Designing a minibinder against the phosphatase KdsC

The target was the bacterial 3-deoxy-D-manno-octulosonate 8-phosphate phosphatase KdsC.

Target sequence: MAAIARALRSRAAKVRLLILDVDGVMTDGRLYYGSRGEALKVFHVHDGHGIKQLLSAGIDVAIVSGRRSAAVTRRARELGIKSVRQGVDDKLAVVTALAQRRRLNLAQCACLGDDSPDVAVMRAVGLAAAVADAHGDALAAAHFVTDRRGGQGAVRELCDVLLALRTDPARRR

Starting binder sequence: MSEDYLKNGGWPSKRETLKEFKKQFPDADKEAEAEFSLSFWVFFRETKGRVSLEDFFKFFREYLKQ

Backbone model:
């Protein structure tokens, strides 16, 4: 058990890029439809603060989503998230490219997912997290599961863990 | 086995476990709390729920001493 706990701490400490899904992670997974399609998304302010804290600490954040939404584009801009990829079929290919552009390997990435489309990324990154209400496929692939649900502070919870354990030469003792 | 295996067999909720953690480790800093949060999920998955929450706290108390 001690070796597993040390390995988890080491995985978290290496993270330099957090990959976020939107629906079911930054939101509660509900889609709000009107007669013209999806009308809005509901985000949580605690998640926004956590993302800003990561960015300020030098841990980057990217959004990778299978859906397209102007609300996501606007929310990302407000938070200072520079890399937003929407309408993605192959999430792992996109995440790999995002890491490569930053000269990071996937061991330096974390992700927060909620469902089967996230599993390939979750198995490839250094730290895979799932929200509390994730589908069983995502739960099975996770190193860490948040106490908070998607859209209810799960992103903030992961941000707090990454901030607390981030690599610092003075903390290696 | 379904995704509910993590909630069955007497496994406590993560919320209840975190409350108990704060009682047993009142002086824990943010780093120790983060390590607890990371370790909790893997502990129950790797043991398939065969050990108690009390056994996890005994483990984690010794772990923090190192």
């Amino acid at each position: 058990m001690a070796a597993i706990a040390r390995a988890l701490r080491s995985r978290a400490a290496k993270v330099r890029l957090l990959i976020l899904d939107v629906d079911g992670v930054m939101t509660d997974g509900r889609l709000y439809y009107g007669s013209r399609g999806e009308a809005l998304k509901v985000f949580h302010v605690h998640d926004g603060h956590g993302i800003k804290q990561l960015l300020s600490a030098g841990i980057d954040v990217a959004i990778v989503s299978g859906r397209r939404s102007a609300a996501v584009t606007r929310r990302a801009r407000e938070l200072g998230i520079k890399s937003v990829r929407q309408g993605v079929d192959d999430k792992l290919a996109v995440v790999t490219a995002l890491a490569q552009r930053r000269r990071l390997n996937l061991a330096q990435c974390a992700c927060l997912g909620d469902d089967s489309p996230d599993v390939a990324v979750m198995r490839a990154v250094g730290l895979a997290a799932a929200v509390a209400d994730a589908h069983g496929d995502a739960l099975a692939a996770a190193h860490f599961v948040t106490d908070r649900r998607g859209g209810q502070g799960a992103v903030r919870e992961l941000c707090d863990v990454l901030l607390a354990l981030r690599t610092d030469p003075a903390r290696r003792r | 086995m379904s995704e509910d295996y993590l909630k069955n067999g007497g496994w406590p909720s993560k919320r209840e476990t975190l409350k108990e953690f704060k009682k047993q480790f009142p002086d824990a800093d943010k780093e120790a709390e983060a390590e607890f949060s990371l370790s909790f999920w893997v502990f129950f998955r790797e043991t398939k729920g065969r050990v108690s929450l009390e056994d996890f706290f005994k483990f984690f108390r010794e772990y923090l001493k190192q």

All structures and outcomes described here were computed, and none was measured in an experiment.

Round 1. Relative to the starting design, E to D at position 46 was predicted to bind about the same. The glutamate, on the binder's third helix, had packed against target I4, while the shorter aspartate kept the charge but only grazed that residue. Close packing there seemed to matter little. The starting design remained the template, the best design so far and the basis for the next swap.

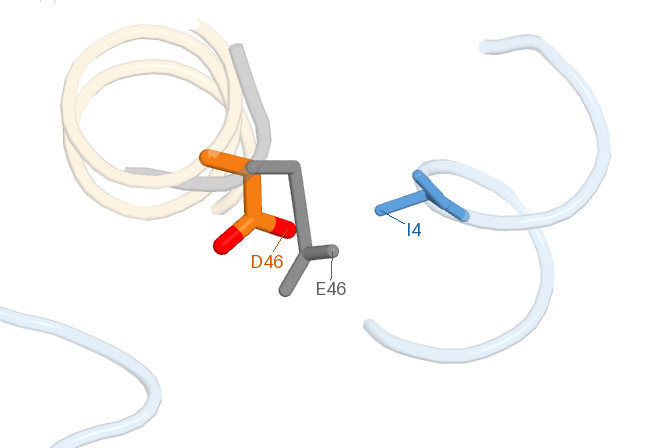
E to D at position 46 beside target I4, with the old side chain in gray, the new one in orange and the target residue in blue. Dashes in these pictures mark polar contacts in a single prediction; the text goes by what most predictions agree on, which may be fewer bonds.

Round 2. With K to I at position 14 and Y to E at position 63, the binder was expected to bind far less tightly. K14, on the second helix, had hydrogen-bonded to the backbone of target V145 and rested against D147. Y63, on the fourth, had covered target A2, A5 and R6. The variant could not be placed reliably on the target. Losing either a polar amine or a broad aromatic face might have been responsible, and neither swap was kept.

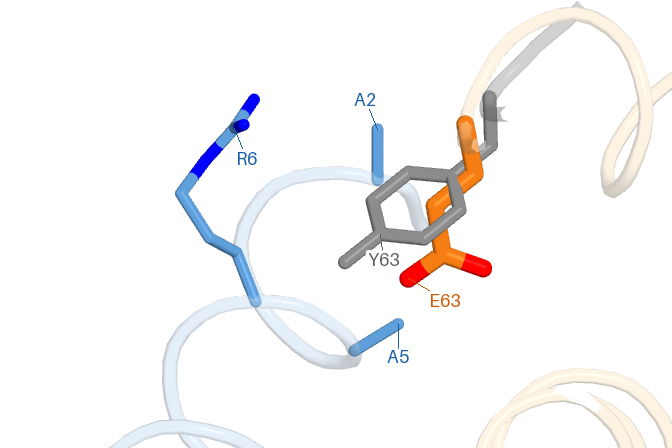
Y to E at position 63, with target A2, A5 and R6.

Round 3. When K to Y at position 22 and F to K at position 44 were made together, predicted binding went up. Neither position, on the second and third helices respectively, touched the target consistently before or after. Elsewhere, binder L38 gained packing on target R9, and V42 on target A5. Binder A34 lost target V161, and R45 lost its hydrogen bonds to the backbone of target A140 and A142. The effect was presumably indirect, perhaps through how the helices sat together. Both swaps entered the template.

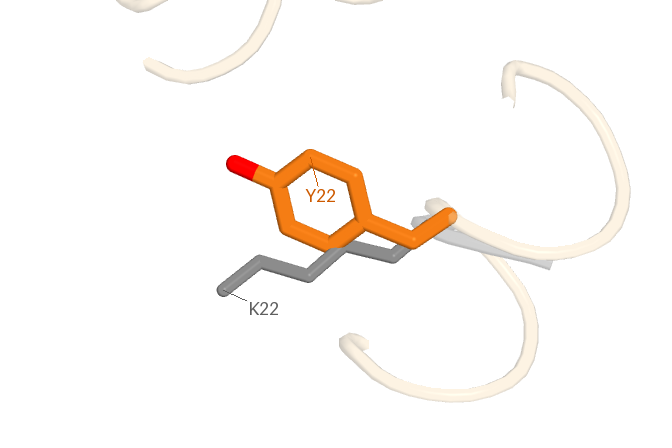
K to Y at position 22, with the old binder laid onto the new pose and no target residue near enough to draw.

Round 4. For the variant with L to W at position 38 and F to W at position 59, the computed strength of binding shrank sharply. L38 had nestled among target L8, R9, F144 and V161, and F59, on the fourth helix, had lain against target M1 and A2. No dependable binding arrangement emerged. Tryptophan kept both sites hydrophobic, but its double ring may have been too large for one or both. The template was unchanged.

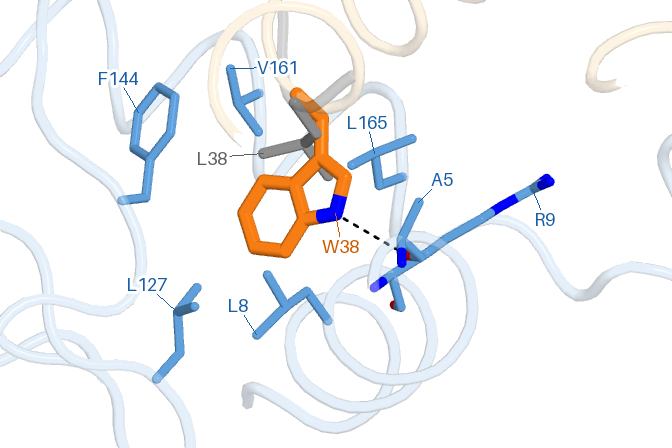
L to W at position 38, with target A5, L8, R9, L127, F144, V161 and L165.

Round 5. Relative to the template, L to M at position 38 with W to Q at position 41 made a poorer predicted binder. Methionine kept target L8, F144 and V161, left R9, and reached A12 and L165. Glutamine, further along the third helix, still packed on target F144 and V145 and added a hydrogen bond to the V145 backbone. These new contacts did not rescue the pair, possibly because flexible chains filled the surface less well than a branched leucine and a rigid ring. Both were dropped.

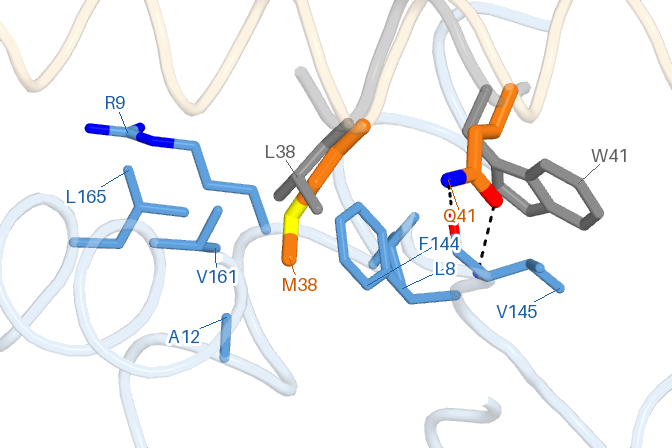
L to M at position 38 and W to Q at position 41, with target L8, R9, A12, F144, V145, V161 and L165.

Round 6. After S to N at position 39, the modelled interface was plausibly much more stable. Serine and asparagine alike only brushed target A5 from the third helix, so direct contact did not explain the gain. Nearby, binder V42 picked up target M1, while binder E46 left target I4 and binder T47 left target M1. The larger, still neutral side chain may have settled the helix a little differently. N39 joined Y22 and K44 in the template.

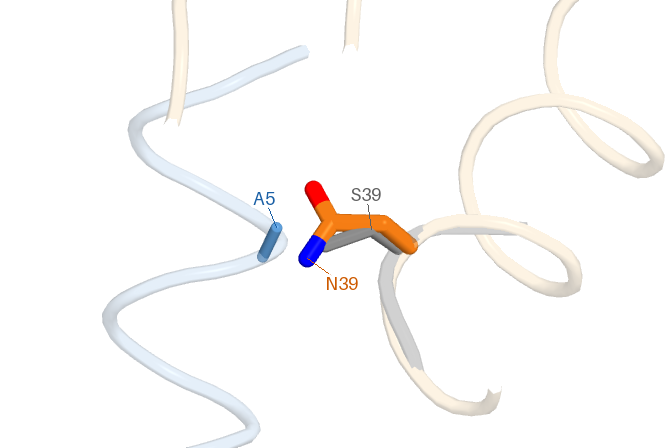
S to N at position 39, with target A5.

Round 7. By prediction, L to A at position 38 bound far more weakly than the template. Leucine had filled the space among target L8, R9, F144 and V161, and with alanine the complex had no trustworthy pose. This single swap isolated the position: a methyl group probably left a largely hydrophobic hollow empty. Leucine stayed.

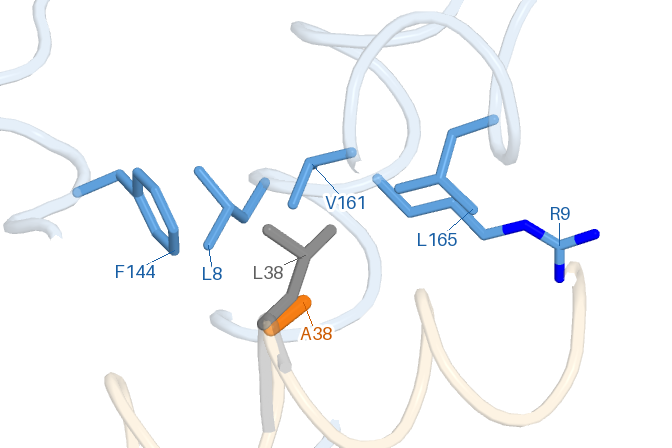
L to A at position 38, with target L8, R9, F144, V161 and L165.

Round 8. With F to W at position 43, the binder was expected to hold the target much less tightly. Both rings packed on target M1 from the third helix. Binder E46 regained target I4 and binder T47 regained target M1, contacts that had disappeared in round 6. The larger ring may have nudged the helix back toward its earlier seating, though the contacts alone did not account for so large a loss. F43 was retained.

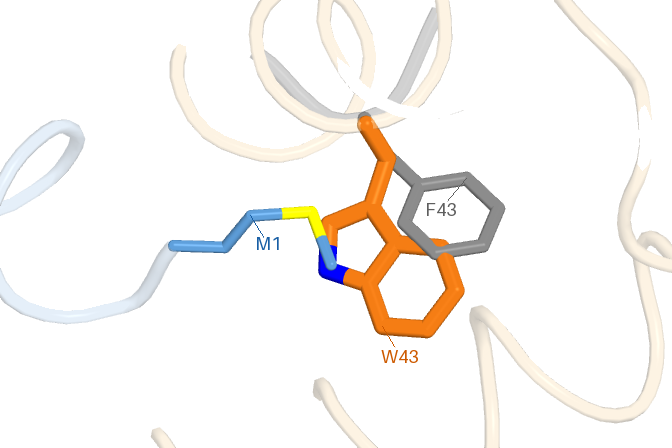
F to W at position 43, with target M1.

Round 9. On making N to D at position 39, predicted binding went down steeply. Asparagine had only skimmed target A5, yet aspartate left the binder without a convincing placement. The two are nearly the same shape, which pointed to chemistry: a charged carboxylate may have been costly to shield from water beside A5, where neutral serine and asparagine were tolerated. The template kept N39.

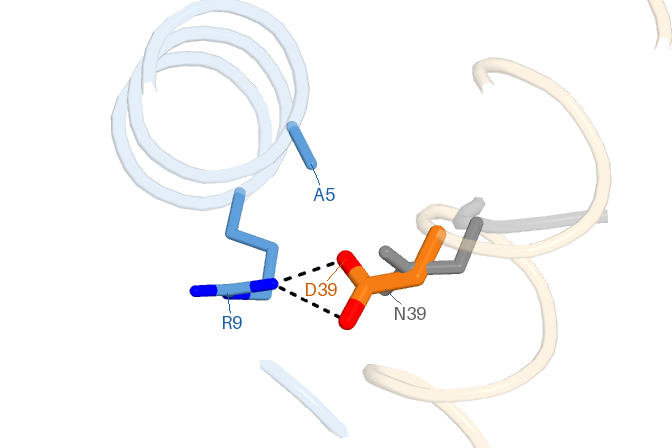
N to D at position 39, with target A5 and R9.

Round 10. For K to N at position 14 combined with E to T at position 31, the modelled strength of binding fell greatly. K14 in this template formed a salt bridge with target E157, and E31, on the third helix, formed one with target R9. N14 kept only the packing on target D147, while T31 hydrogen-bonded to the backbone of target A164. Short neutral groups apparently could not replace the charge pairs, although the loss could not be assigned to either swap. Neither went forward.

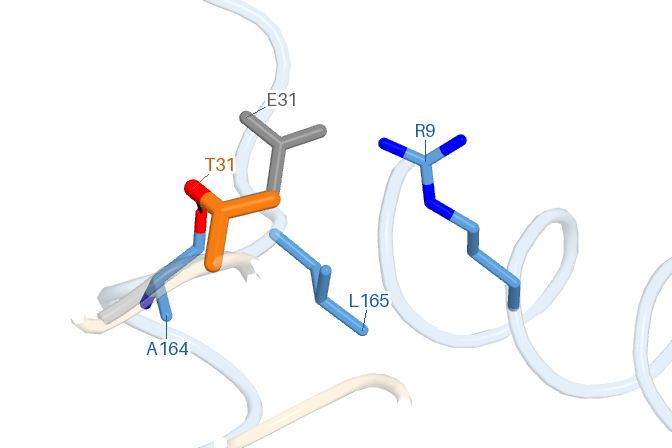
E to T at position 31, with target R9, A164 and L165.

Round 11. K to R at position 30 together with E to D at position 46 made a far poorer binder in the prediction. Either basic residue, on the third helix, just grazed target A164, and either acid packed on target M1. Contact with target V161 passed from binder L38 to A34, and binder T47 returned to target M1. These small shifts offered no clear explanation. D46 had been harmless in round 1, but on a different template, so R30 could not simply be blamed. The pair was discarded.

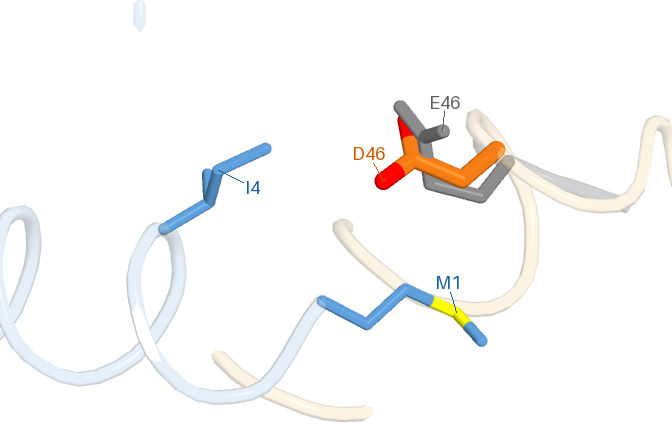
E to D at position 46, with target M1 and I4.

Round 12. After A to Y at position 34, the computed interface was plausibly far less stable. Alanine had sat on the third helix directly against target L165, and with tyrosine no reliable complex was found. The helix probably approached the target too closely there to admit a ring. Alanine remained.

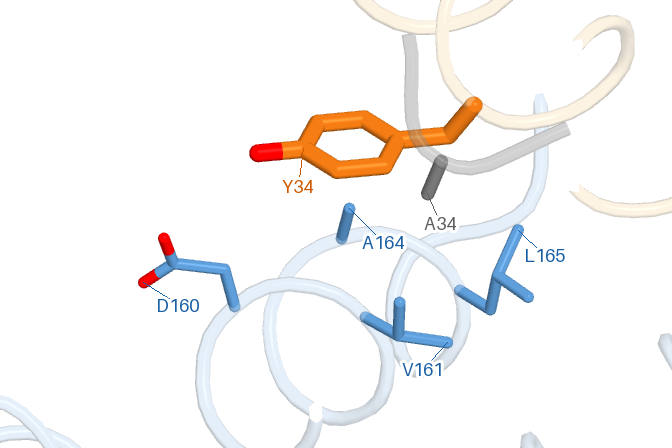
A to Y at position 34, with target D160, V161, A164 and L165.

Round 13. Relative to the template, E to R at position 35 with V to A at position 42 was predicted to bind far worse. On the third helix, E35 had formed a salt bridge with target R9, and arginine put a like charge beside it instead. V42 had packed on target M1, I4 and A5, whereas alanine only lightly met M1, I4 and L8. Binder W41 also lost its hydrogen bond to the backbone of target H143. Repulsion and thinner packing were both likely costs, and both swaps were set aside.

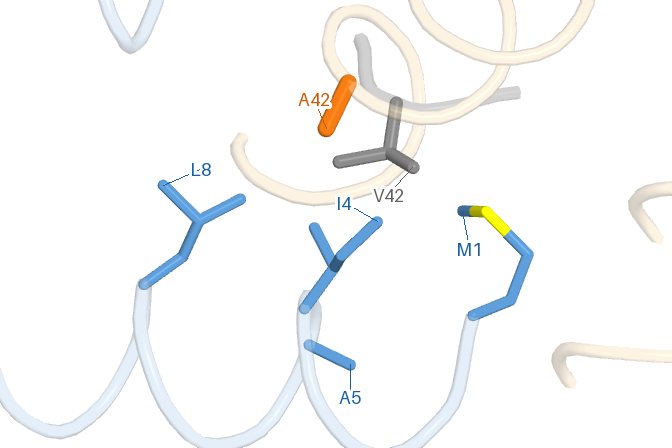
V to A at position 42, with target M1, I4, A5 and L8.

Round 14. With R to L at position 45, the binder was expected to bind much less tightly. Arginine, on the third helix, had only brushed target A142, and leucine made no lasting contact. Among other shifts, binder W41 traded its hydrogen bond to target H143 for plain packing, and binder Q66 stopped packing on target R6. Arginine may therefore have supported the pose indirectly, and it was kept.

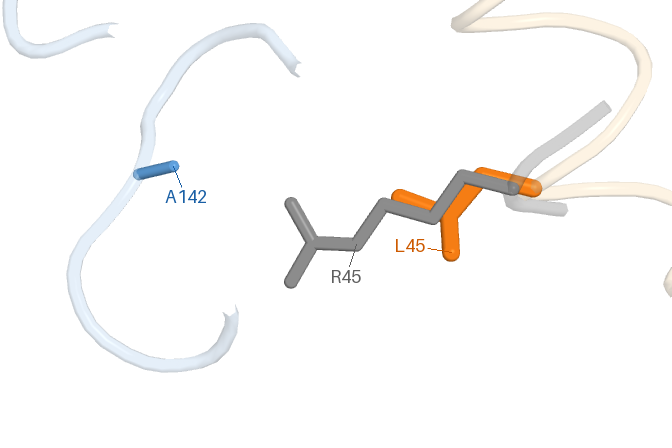
R to L at position 45, with target A142.

Round 15. With E to A at position 46 and Q to E at position 66, predicted binding went down. Alanine still packed on target M1. Q66, at the binder's tail, had packed on target R6 and hydrogen-bonded to it, but glutamate hardly reached it. An opposite charge thus did not guarantee a salt bridge. Either swap could have caused the decline, and the template stood.

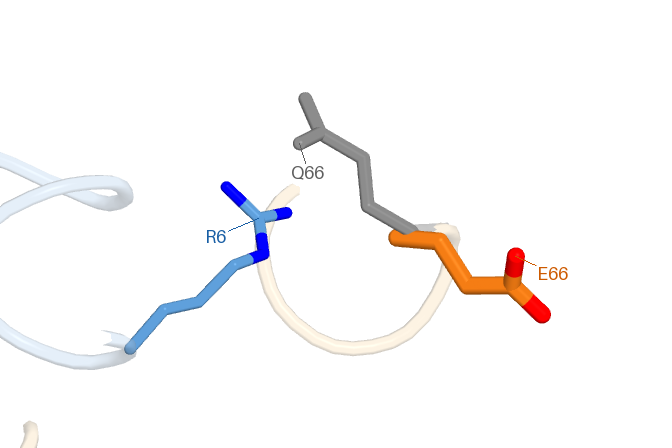
Q to E at position 66, with target R6.

Round 16. For the variant with E to Q at position 46, the expected strength of binding shrank. Glutamine kept the packing on target M1 and added I4, so no contact at this position was lost. As the two side chains are similar in size, the negative charge may have been useful, although no salt bridge showed why. E46 stayed.

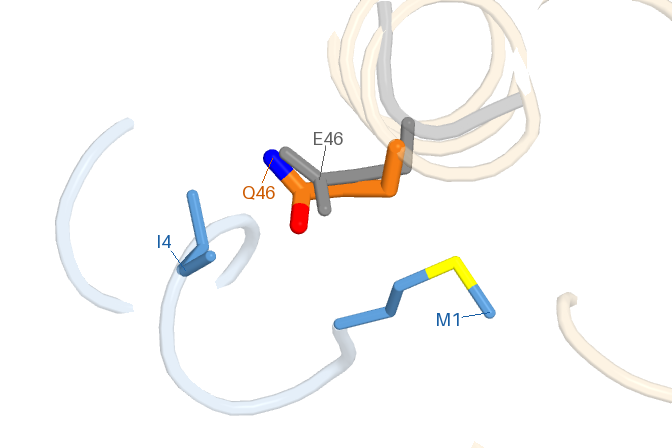
E to Q at position 46, with target M1 and I4.

Round 17. Relative to the template, W to E at position 41 made a much poorer predicted binder. Tryptophan had covered target F144 and V145 and hydrogen-bonded to the backbone of H143. Glutamate kept only F144. A carboxylate offers neither a broad nonpolar face nor a hydrogen-bond donor, which probably explained the loss and agreed with the decline in round 5, when glutamine was tried here. W41 was retained.

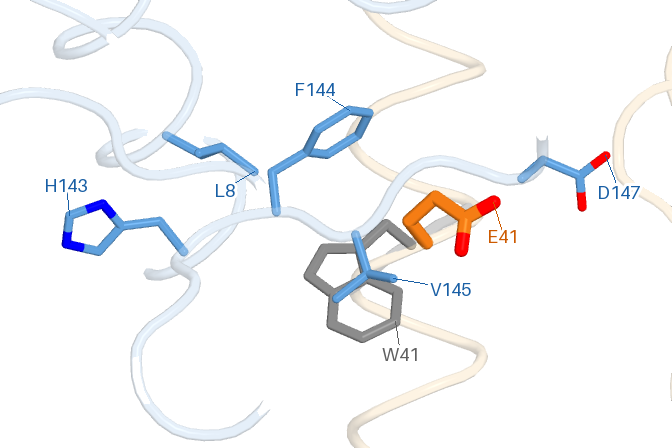
W to E at position 41, with target L8, H143, F144, V145 and D147.

The best design was the template from round 6, carrying K to Y at position 22, F to K at position 44 and S to N at position 39. It was predicted to bind far better than the start, with a confidently modelled interface.

Final binder sequence: MSEDYLKNGGWPSKRETLKEFYKQFPDADKEAEAEFSLNFWVFKRETKGRVSLEDFFKFFREYLKQ

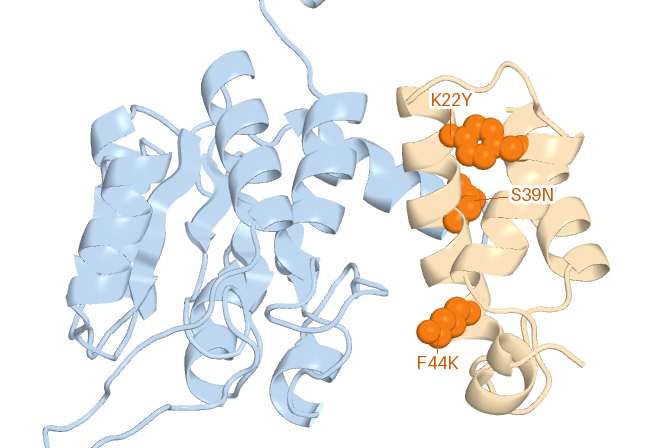
The final complex, with the target in pale blue, the binder in pale orange and the side chains that differ from the start as orange spheres.

The predictions favored a binder whose third helix presented closely fitted hydrophobic side chains: a small A34 against target L165, a medium-sized L38 among target L8, R9, F144 and V161, a broad W41 over target F144 and V145, and F43 on target M1. Binder V42, F59 and Y63 covered the start of the target chain, though each was changed only alongside another swap.

Around this core, and again on the evidence of paired swaps, the predictions favored acidic E31 and E35 facing target R9, basic K14 facing target E157, and Q66 at target R6. They also preferred a neutral asparagine at binder position 39, arginine at 45 and glutamate at 46, with Y22 and K44 together away from the contact surface. The changes to avoid were larger rings at 34 or 43, a much smaller side chain at 38, an acid at 39 or 41 and, less certainly, tryptophan at 38 or 59 and a positive charge facing target R9.